The starting design was a 76-residue, four-helix minibinder, modelled against the strands and neighbouring loops of an MRH domain of the human cation-independent mannose-6-phosphate receptor. All structures and binding effects described here were computed, not measured.

Target: ELCSYTWEAVDTKNNVLYKINICGSVDIVQCGPSSAVCMHDLKTRTYHSVGDSVLRSATRSLLEFNTTVSCDQQGTNHRVQSSIAFLCGKTLGTPEFVTATECVHYFEWRTTAACKK

Starting design: MTKAEKHFLAIRIAKLLRDGEIDIKDYDEILKKLSEDTGFTKEELKSSDKEFKKVKDFIKKNGPNPEKLLKFLLKQ

Here is the predicted structure of the unmutated complex.
């Protein structure tokens, strides 16, 4: 089940590791007590929470985790957030990093859990 | 569909084009792949044709780069 694990996704281009828990928080002190998506920048050896478990929002195929951290996206104020797009697949799958801006970290997750019954 | 869902579909299109899985000129193929991936019906997807045209125009000018597209969408 998707809630049974802390998951891992990698941005290999930028050498960033993400830990993801969609049903709770990751157990990483440096990302705080309520981080659902914890970013470990391997180049700088820093940690950043890029999704708070308490700021969770879900629609049909999209799960979003906001934060209270402000960021500037080309002159427009945003909050740092993570978004996971769920796609119907044939296995449990694992989240895949797709892209990120300074404000939004975007993943896809092809999984049987996203298929309609 | 919400604005966030339209953004995710746009990123999906860019990724499919980057990976060579769809042809930007074949609208029916794009709708089919999006519907298979997401469970939205083709009719639901057609309701966003204006937004998809903006995405298509952006990709034709700038290439199917998901990061650039996401930046464009967030600026809107």
């Amino acid at each position: 089940e998707l809630c049974s694990y802390t998951w891992e996704a990698v941005d290999t281009k930028n050498n960033v590791l993400y830990k993801i828990n969609i049903c709770g928080s990751v157990d990483i002190v440096q990302c705080g007590p309520s981080s659902a998506v914890c970013m470990h920048d391997l180049k700088t050896r820093t940690y950043h929470s890029v999704g708070d478990s308490v700021l969770r929002s879900a629609t049909r195929s999209l799960l979003e985790f906001n934060t209270t951290v402000s960021c500037d996206q080309q002159g427009t104020n945003h909050r740092v957030q993570s978004s996971i797009a769920f796609l119907c697949g044939k296995t449990l799958g694992t989240p895949e990093f797709v892209t990120a801006t300074e404000c939004v970290h975007y993943f896809e997750w092809r999984t049987t859990a996203a298929c309609k019954k | 569909m919400t604005k966030a869902e339209k953004h995710f579909l746009a990123i999906r299109i860019a990724k499919l084009l980057r990976d060579g899985e769809i042809d930007i000129k074949d609208y029916d193929e794009i709708l089919k792949k999006l519907s298979e991936d997401t469970g939205f019906t083709k009719e639901e997807l057609k309701s966003s044709d204006k937004e998809f045209k903006k995405v298509k125009d952006f990709i034709k000018k700038n290439g199917p780069n998901p990061e650039k597209l996401l930046k464009f969408l967030l600026k809107q």

On binder helix 1, F8 lay against target S61, A85 and Y106, while R12 and K15 formed salt bridges with target glutamates. Binder D37 paired with target R110, binder F40 and E44 met target R60, and helix 4 rested on target T99, T101 and V104. Each variant was compared with its parent, the best design up to that point.

## Variant 1

In simulations, A4S/F8M was predicted to bind far less favorably than the parent. Binder S4 settled against target T59 and L62, while the flexible M8 reached target L87 but lost the old ring's contact with Y106. The binder shifted, breaking the backbone hydrogen bond from its D37 to target C88.

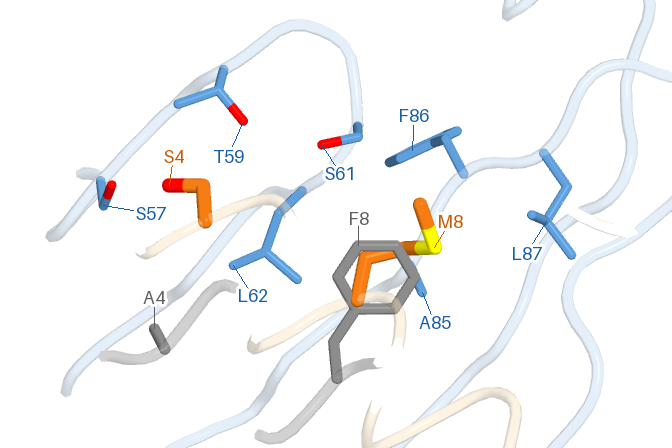
A4S/F8M near target T59, L62 and L87, with old side chains gray, new ones orange and target residues blue. Each close-up shows one of several predicted models, with close polar atoms joined by dashes; some don't hold up in repeat predictions, and the text doesn't count them.

## Variant 2

Predicted binding under F8M/E67K was greatly impaired. Binder M8 again traded target Y106 for L87, and position 67 moved its hydrogen bond from target T99 to the A100 backbone. Both variants shifted the pose, suggesting that their shared methionine suited this parent poorly.

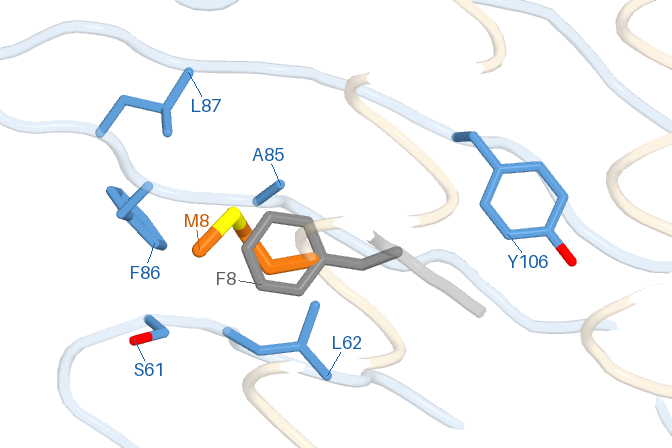
F8M near target A85, L87 and Y106.

## Variant 3

The I11L/K15H/F40E/E44Y changes seemed to hurt modelled binding badly, leaving no reliable pose. Binder I11 had touched target Y106, binder K15 had paired with target E96 and E108, and binder F40 and E44 had held target R60. Disturbing both patches together may have been too costly.

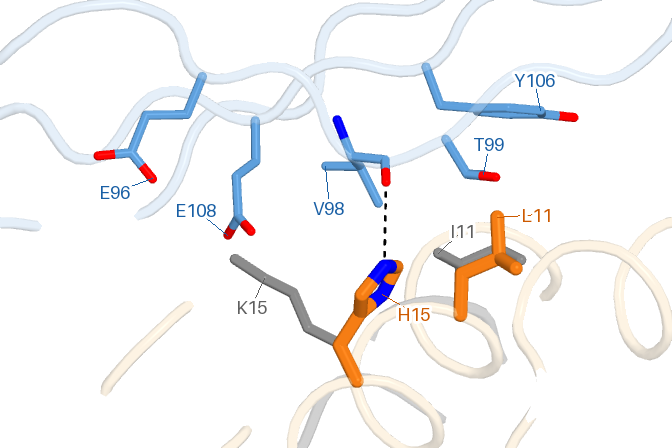
I11L/K15H near target E96, Y106 and E108.

## Variant 4

Judged against the parent, R12L/P66H/L70Q conferred much weaker predicted binding. The binder could not be placed with confidence. Leucine could not replace the salt bridge from binder R12 to target E108, and two helix 4 residues that had covered target T99, T101 and V104 became polar. Their separate effects were unresolved.

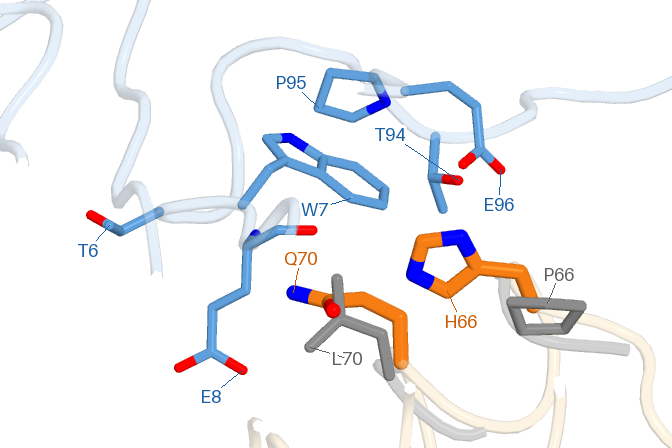
P66H/L70Q near target W7, P95 and E96, with the old binder laid onto the new pose.

## Variant 5

In simulations, A4S/K15V/D49K/E67K was predicted to bind more favorably, and it became the parent. Where alanine had only grazed target E64, the hydroxyl of binder S4 made a hydrogen bond, a plausible source of the gain. Binder V15 gave up the salt bridges to target E96 and E108, so these appeared dispensable. Binder K49 made no lasting contact, and K67 kept the backbone bond to target T99.

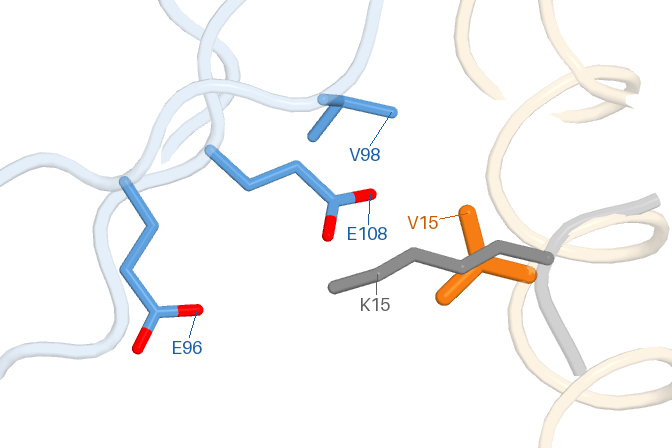
K15V near target E96, V98 and E108.

## Variant 6

Computed binding under F8M/K25D/K53Q was severely impaired, and the pose was uncertain. Binder F8 had rested on target S61, A85 and L87, whereas neither lysine had held the target. The contacts could not show which change was responsible.

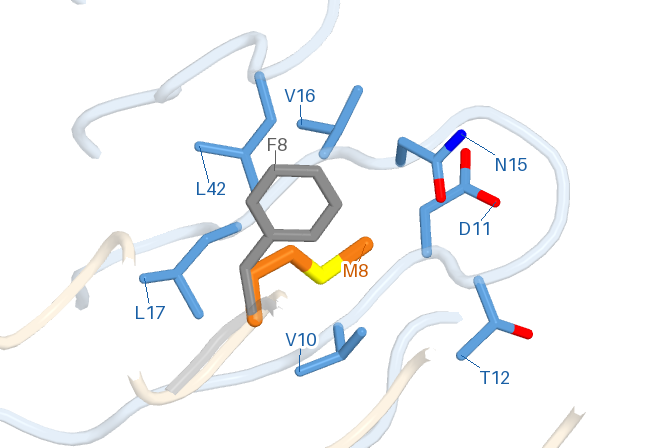
F8M near target V10, V16 and L42, with the old binder laid onto the new pose.

## Variant 7

The G39Q/K67L/K75N changes seemed to do little to predicted binding, and the parent stayed. Binder Q39 added hydrogen bonds to the backbone of target A114 and C115, and binder N75 added one to target Q74. Binder L67 leaned on target T101 but lost the bond to T99. Gains and losses may have cancelled.

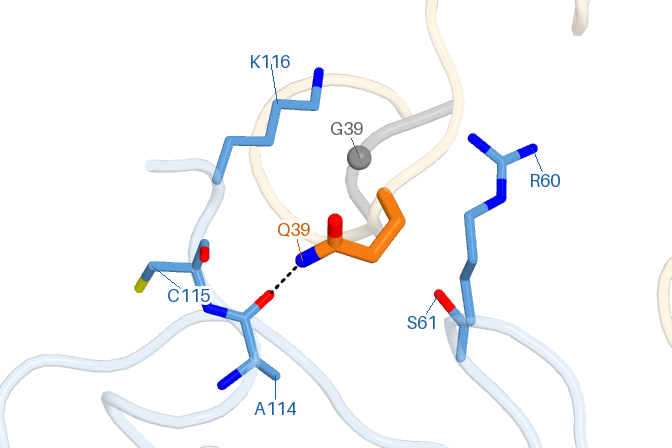
G39Q near target R60, S61, A114 and C115.

## Variant 8

Against the parent, F8M/I22V/K53Q conferred improved predicted binding and was carried forward. Binder M8 touched target L62, A85 and Y106, where phenylalanine had touched S61, A85 and L87. The other two positions stayed off the interface. This variant differed from variant 6 only in carrying I22V instead of K25D, so residues without steady target contacts apparently mattered greatly.

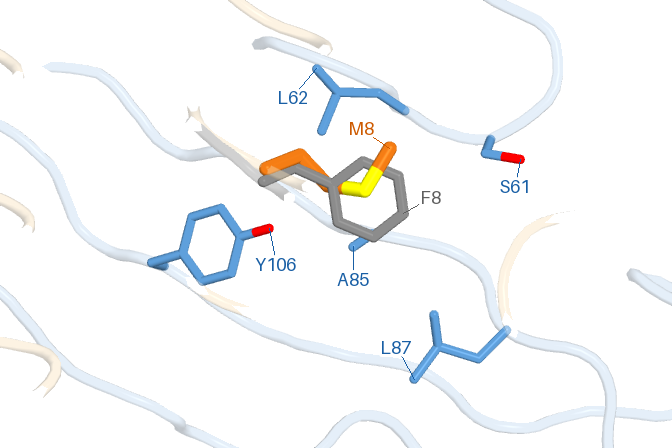
F8M near target L62, A85 and Y106.

## Variant 9

In simulations, M8T/R12K/E44W/P66Y had far less favorable computed binding than the parent, with no dependable pose. Threonine and lysine shortened the side chains that had reached target Y106 and E108, tryptophan removed the charge facing target R60, and tyrosine added bulk beside target T99. Any of these could have contributed.

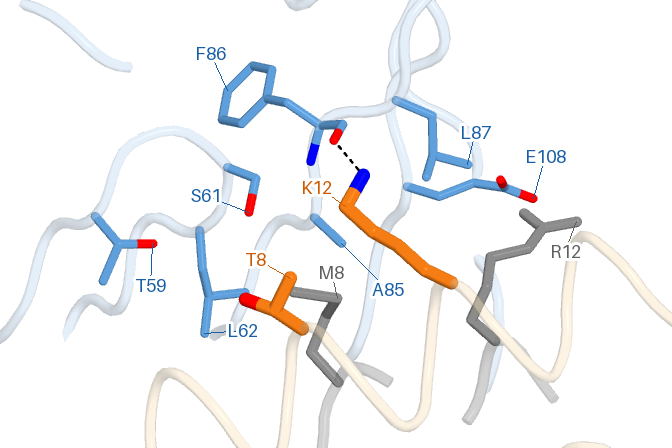
M8T/R12K near target A85, L87 and E108.

## Variant 10

Modelled binding under D28E/S48V was preserved, and the parent was kept. Neither binder position held the target before or after. Contacts rearranged around binder L74 and K75, without evident benefit.

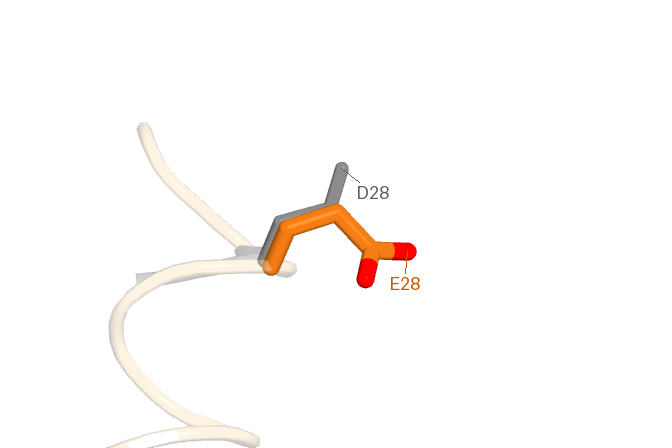
D28E, with no target residue close enough to draw.

## Variant 11

The M8S/K75T changes seemed to hurt predicted binding sharply. The binder adopted a different pose, with its S8 hydrogen-bonded to target E108 and position 75 no longer touching target Q74. Serine was probably too small and polar to cover target L62, A85 and Y106 as methionine had.

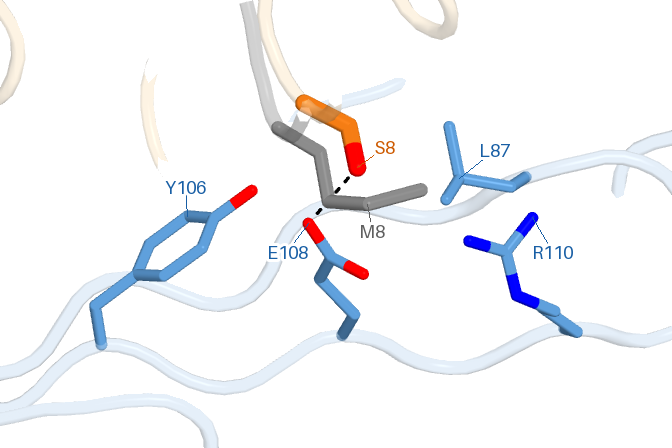
M8S near target Y106 and E108, with the old binder laid onto the new pose.

## Variant 12

Judged against the parent, M8F/Q53K/K68A/L74E conferred essentially no change in computed binding and was not adopted. Binder F8 covered methionine's patch plus target S61, suggesting that either side chain could serve. Binder E74 exchanged packing on target Q73 and V104 for a hydrogen bond to T101. The other two positions made no lasting contact.

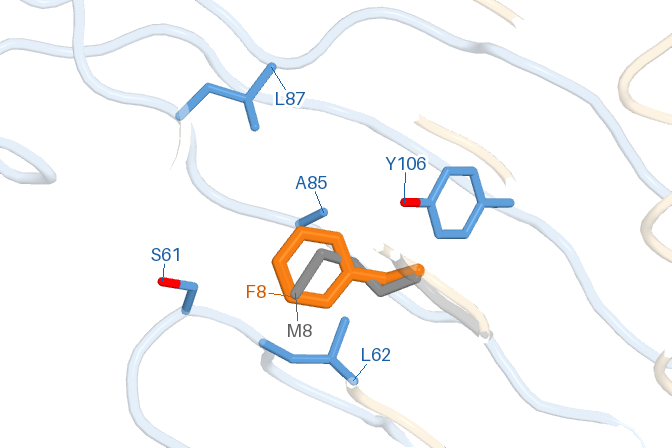
M8F near target S61, L62, A85 and Y106.

## Variant 13

In simulations, M8F/A10L/K67E/L74E was predicted to bind less favorably than the parent. Binder E74 again bonded to target T101, binder E67 kept the bond to target T99, and binder L10 stayed off the interface. This time, however, binder F8 touched only target A85 and L87, and binder F40 and E44 released target R60. Those losses may explain the decline.

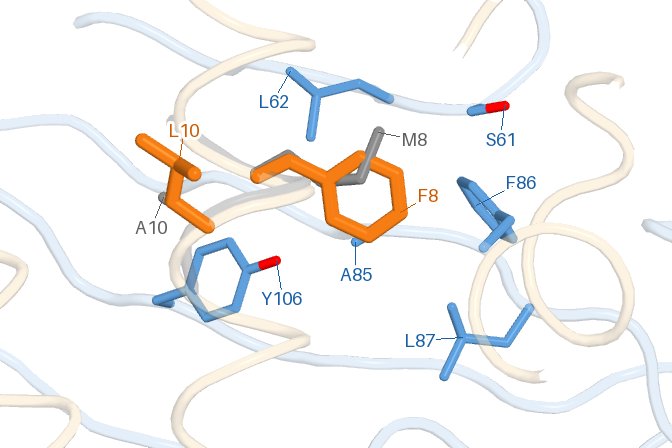
M8F/A10L near target A85, L87 and Y106.

## Variant 14

Predicted binding under M8L/I11Y was strongly impaired. Both binder positions had touched target Y106, but in the shifted pose the leucine met target S61 and the tyrosine met target V98. The changes in branching and bulk probably spoiled the fit around the ring of target Y106.

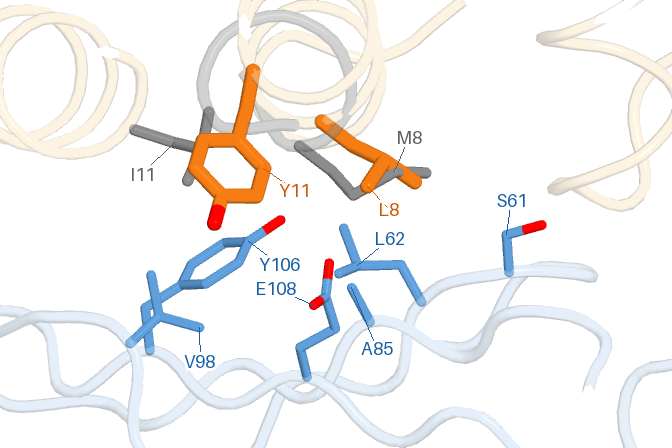
M8L/I11Y near target S61, V98 and Y106.

## Variant 15

The K71R/L74H changes seemed to hurt modelled binding. Binder R71 formed a new salt bridge with target E102, while binder H74 kept target V104 but lost Q73. The bridge apparently did not make up for losses that included binder M8 leaving target Y106.

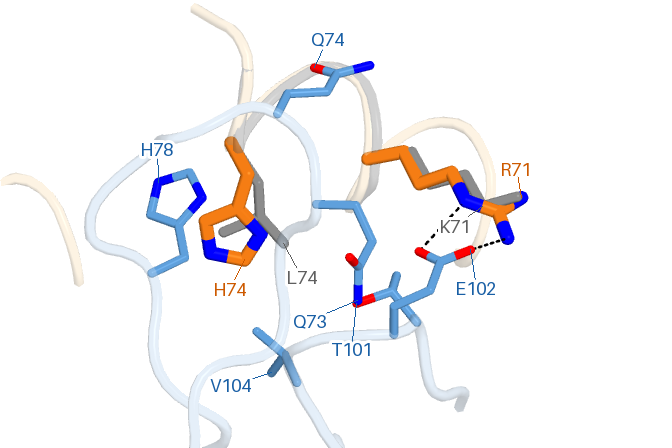
K71R/L74H near target Q73, E102 and V104.

## Variant 16

Against the parent, F52L/K67E/L70Q conferred about equal predicted binding and was not retained. Where leucine had only packed, binder Q70 hydrogen-bonded to target T99 and the backbone of A100, T101 and V104. Binder E67 paired with target K13, and binder L52 made no steady contact. The new bonds may only have repaid the cost of taking polar groups out of water.

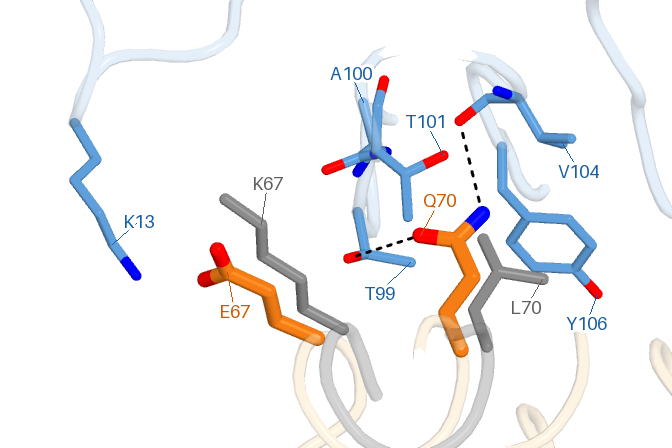
K67E/L70Q near target K13, T99, T101 and V104.

## Variant 17

In simulations, M8I/K71T/F72Y had much less favorable predicted binding than the parent and gave no trustworthy pose. Binder K71 had only brushed the target and F72 had not held it. Suspicion therefore fell on isoleucine, which branches near the backbone and may not have matched methionine's reach, though it was not tested alone.

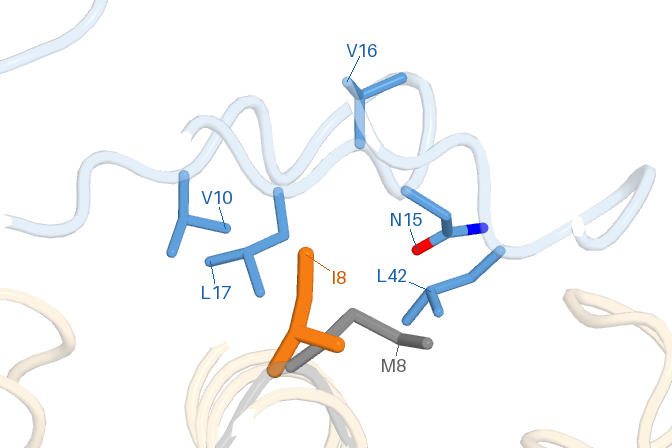
M8I near target V10, V16 and L42, with the old binder laid onto the new pose.

## Variant 18

Computed binding under I13A/N65D was improved, making this the parent. Neither binder position steadily touched the target before or after. Binder L74 gained packing against target H78, and binder K67 lost its bond to target T99. These contacts did not clearly explain the gain.

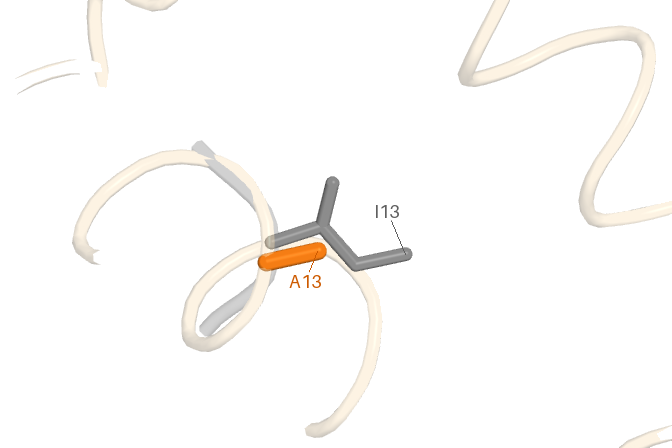
I13A, with no target residue close enough to draw.

## Variant 19

The M8L/K67E changes seemed to hurt predicted binding. Binder E67 restored the backbone bond to target T99, but binder L8, though touching target S61, L62 and A85, missed Y106 as in variant 14. Binder L74 also left target H78. The lost packing probably outweighed the recovered bond.

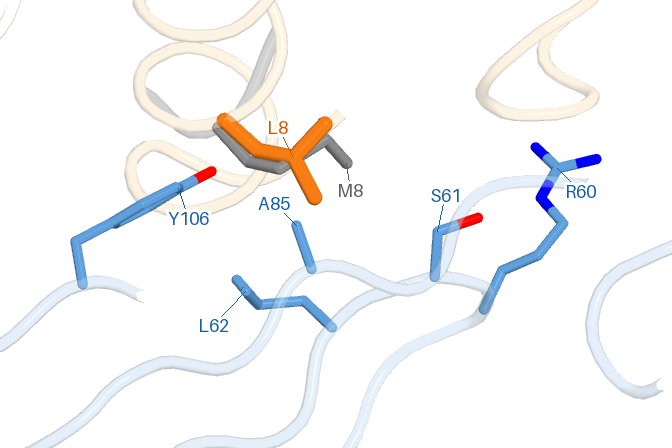
M8L near target S61, L62, A85 and Y106.

## The resulting design

Variant 18 was the best overall, with far better predicted binding than the start and a confidently modelled interface. It carried A4S/F8M/I13A/K15V/I22V/D49K/K53Q/N65D/E67K.

Final design: MTKSEKHMLAIRAAVLLRDGEVDIKDYDEILKKLSEDTGFTKEELKSSKKEFQKVKDFIKKNGPDPKKLLKFLLKQ

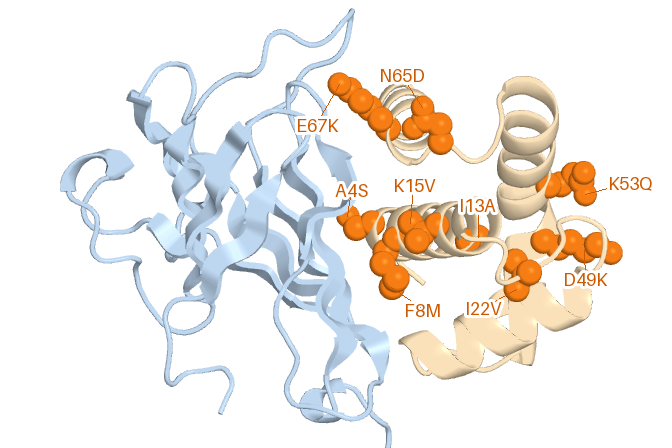
The final complex, with the target pale blue, the binder pale orange and side chains that differ from the start as orange spheres.

The predictions favored a hydrophobic centre over target L62, A85 and Y106, supplied by binder I11 and by methionine or phenylalanine at position 8, depending on the surrounding sequence. Around it they favored polar partners: binder S4 for target E64, binder E5 for target T59, binder R12 for target E108, and binder D37 for target R110 and the C88 backbone. Target R60 was met by the binder's aromatic F40 and acidic E44. None of these positions was tested alone.

On helix 4, nonpolar binder P66, L70 and L74 covered target T99, T101, V104 and H78, although hydrogen-bonding replacements at 70 or 74 were tolerated in some combinations. The predictions disfavored variants with serine, threonine, leucine or isoleucine at position 8, and those that replaced binder R12 or E44 along with other contact residues. Extra polar bonds at the rim did not reliably improve modelled binding, while changes away from the interface sometimes did.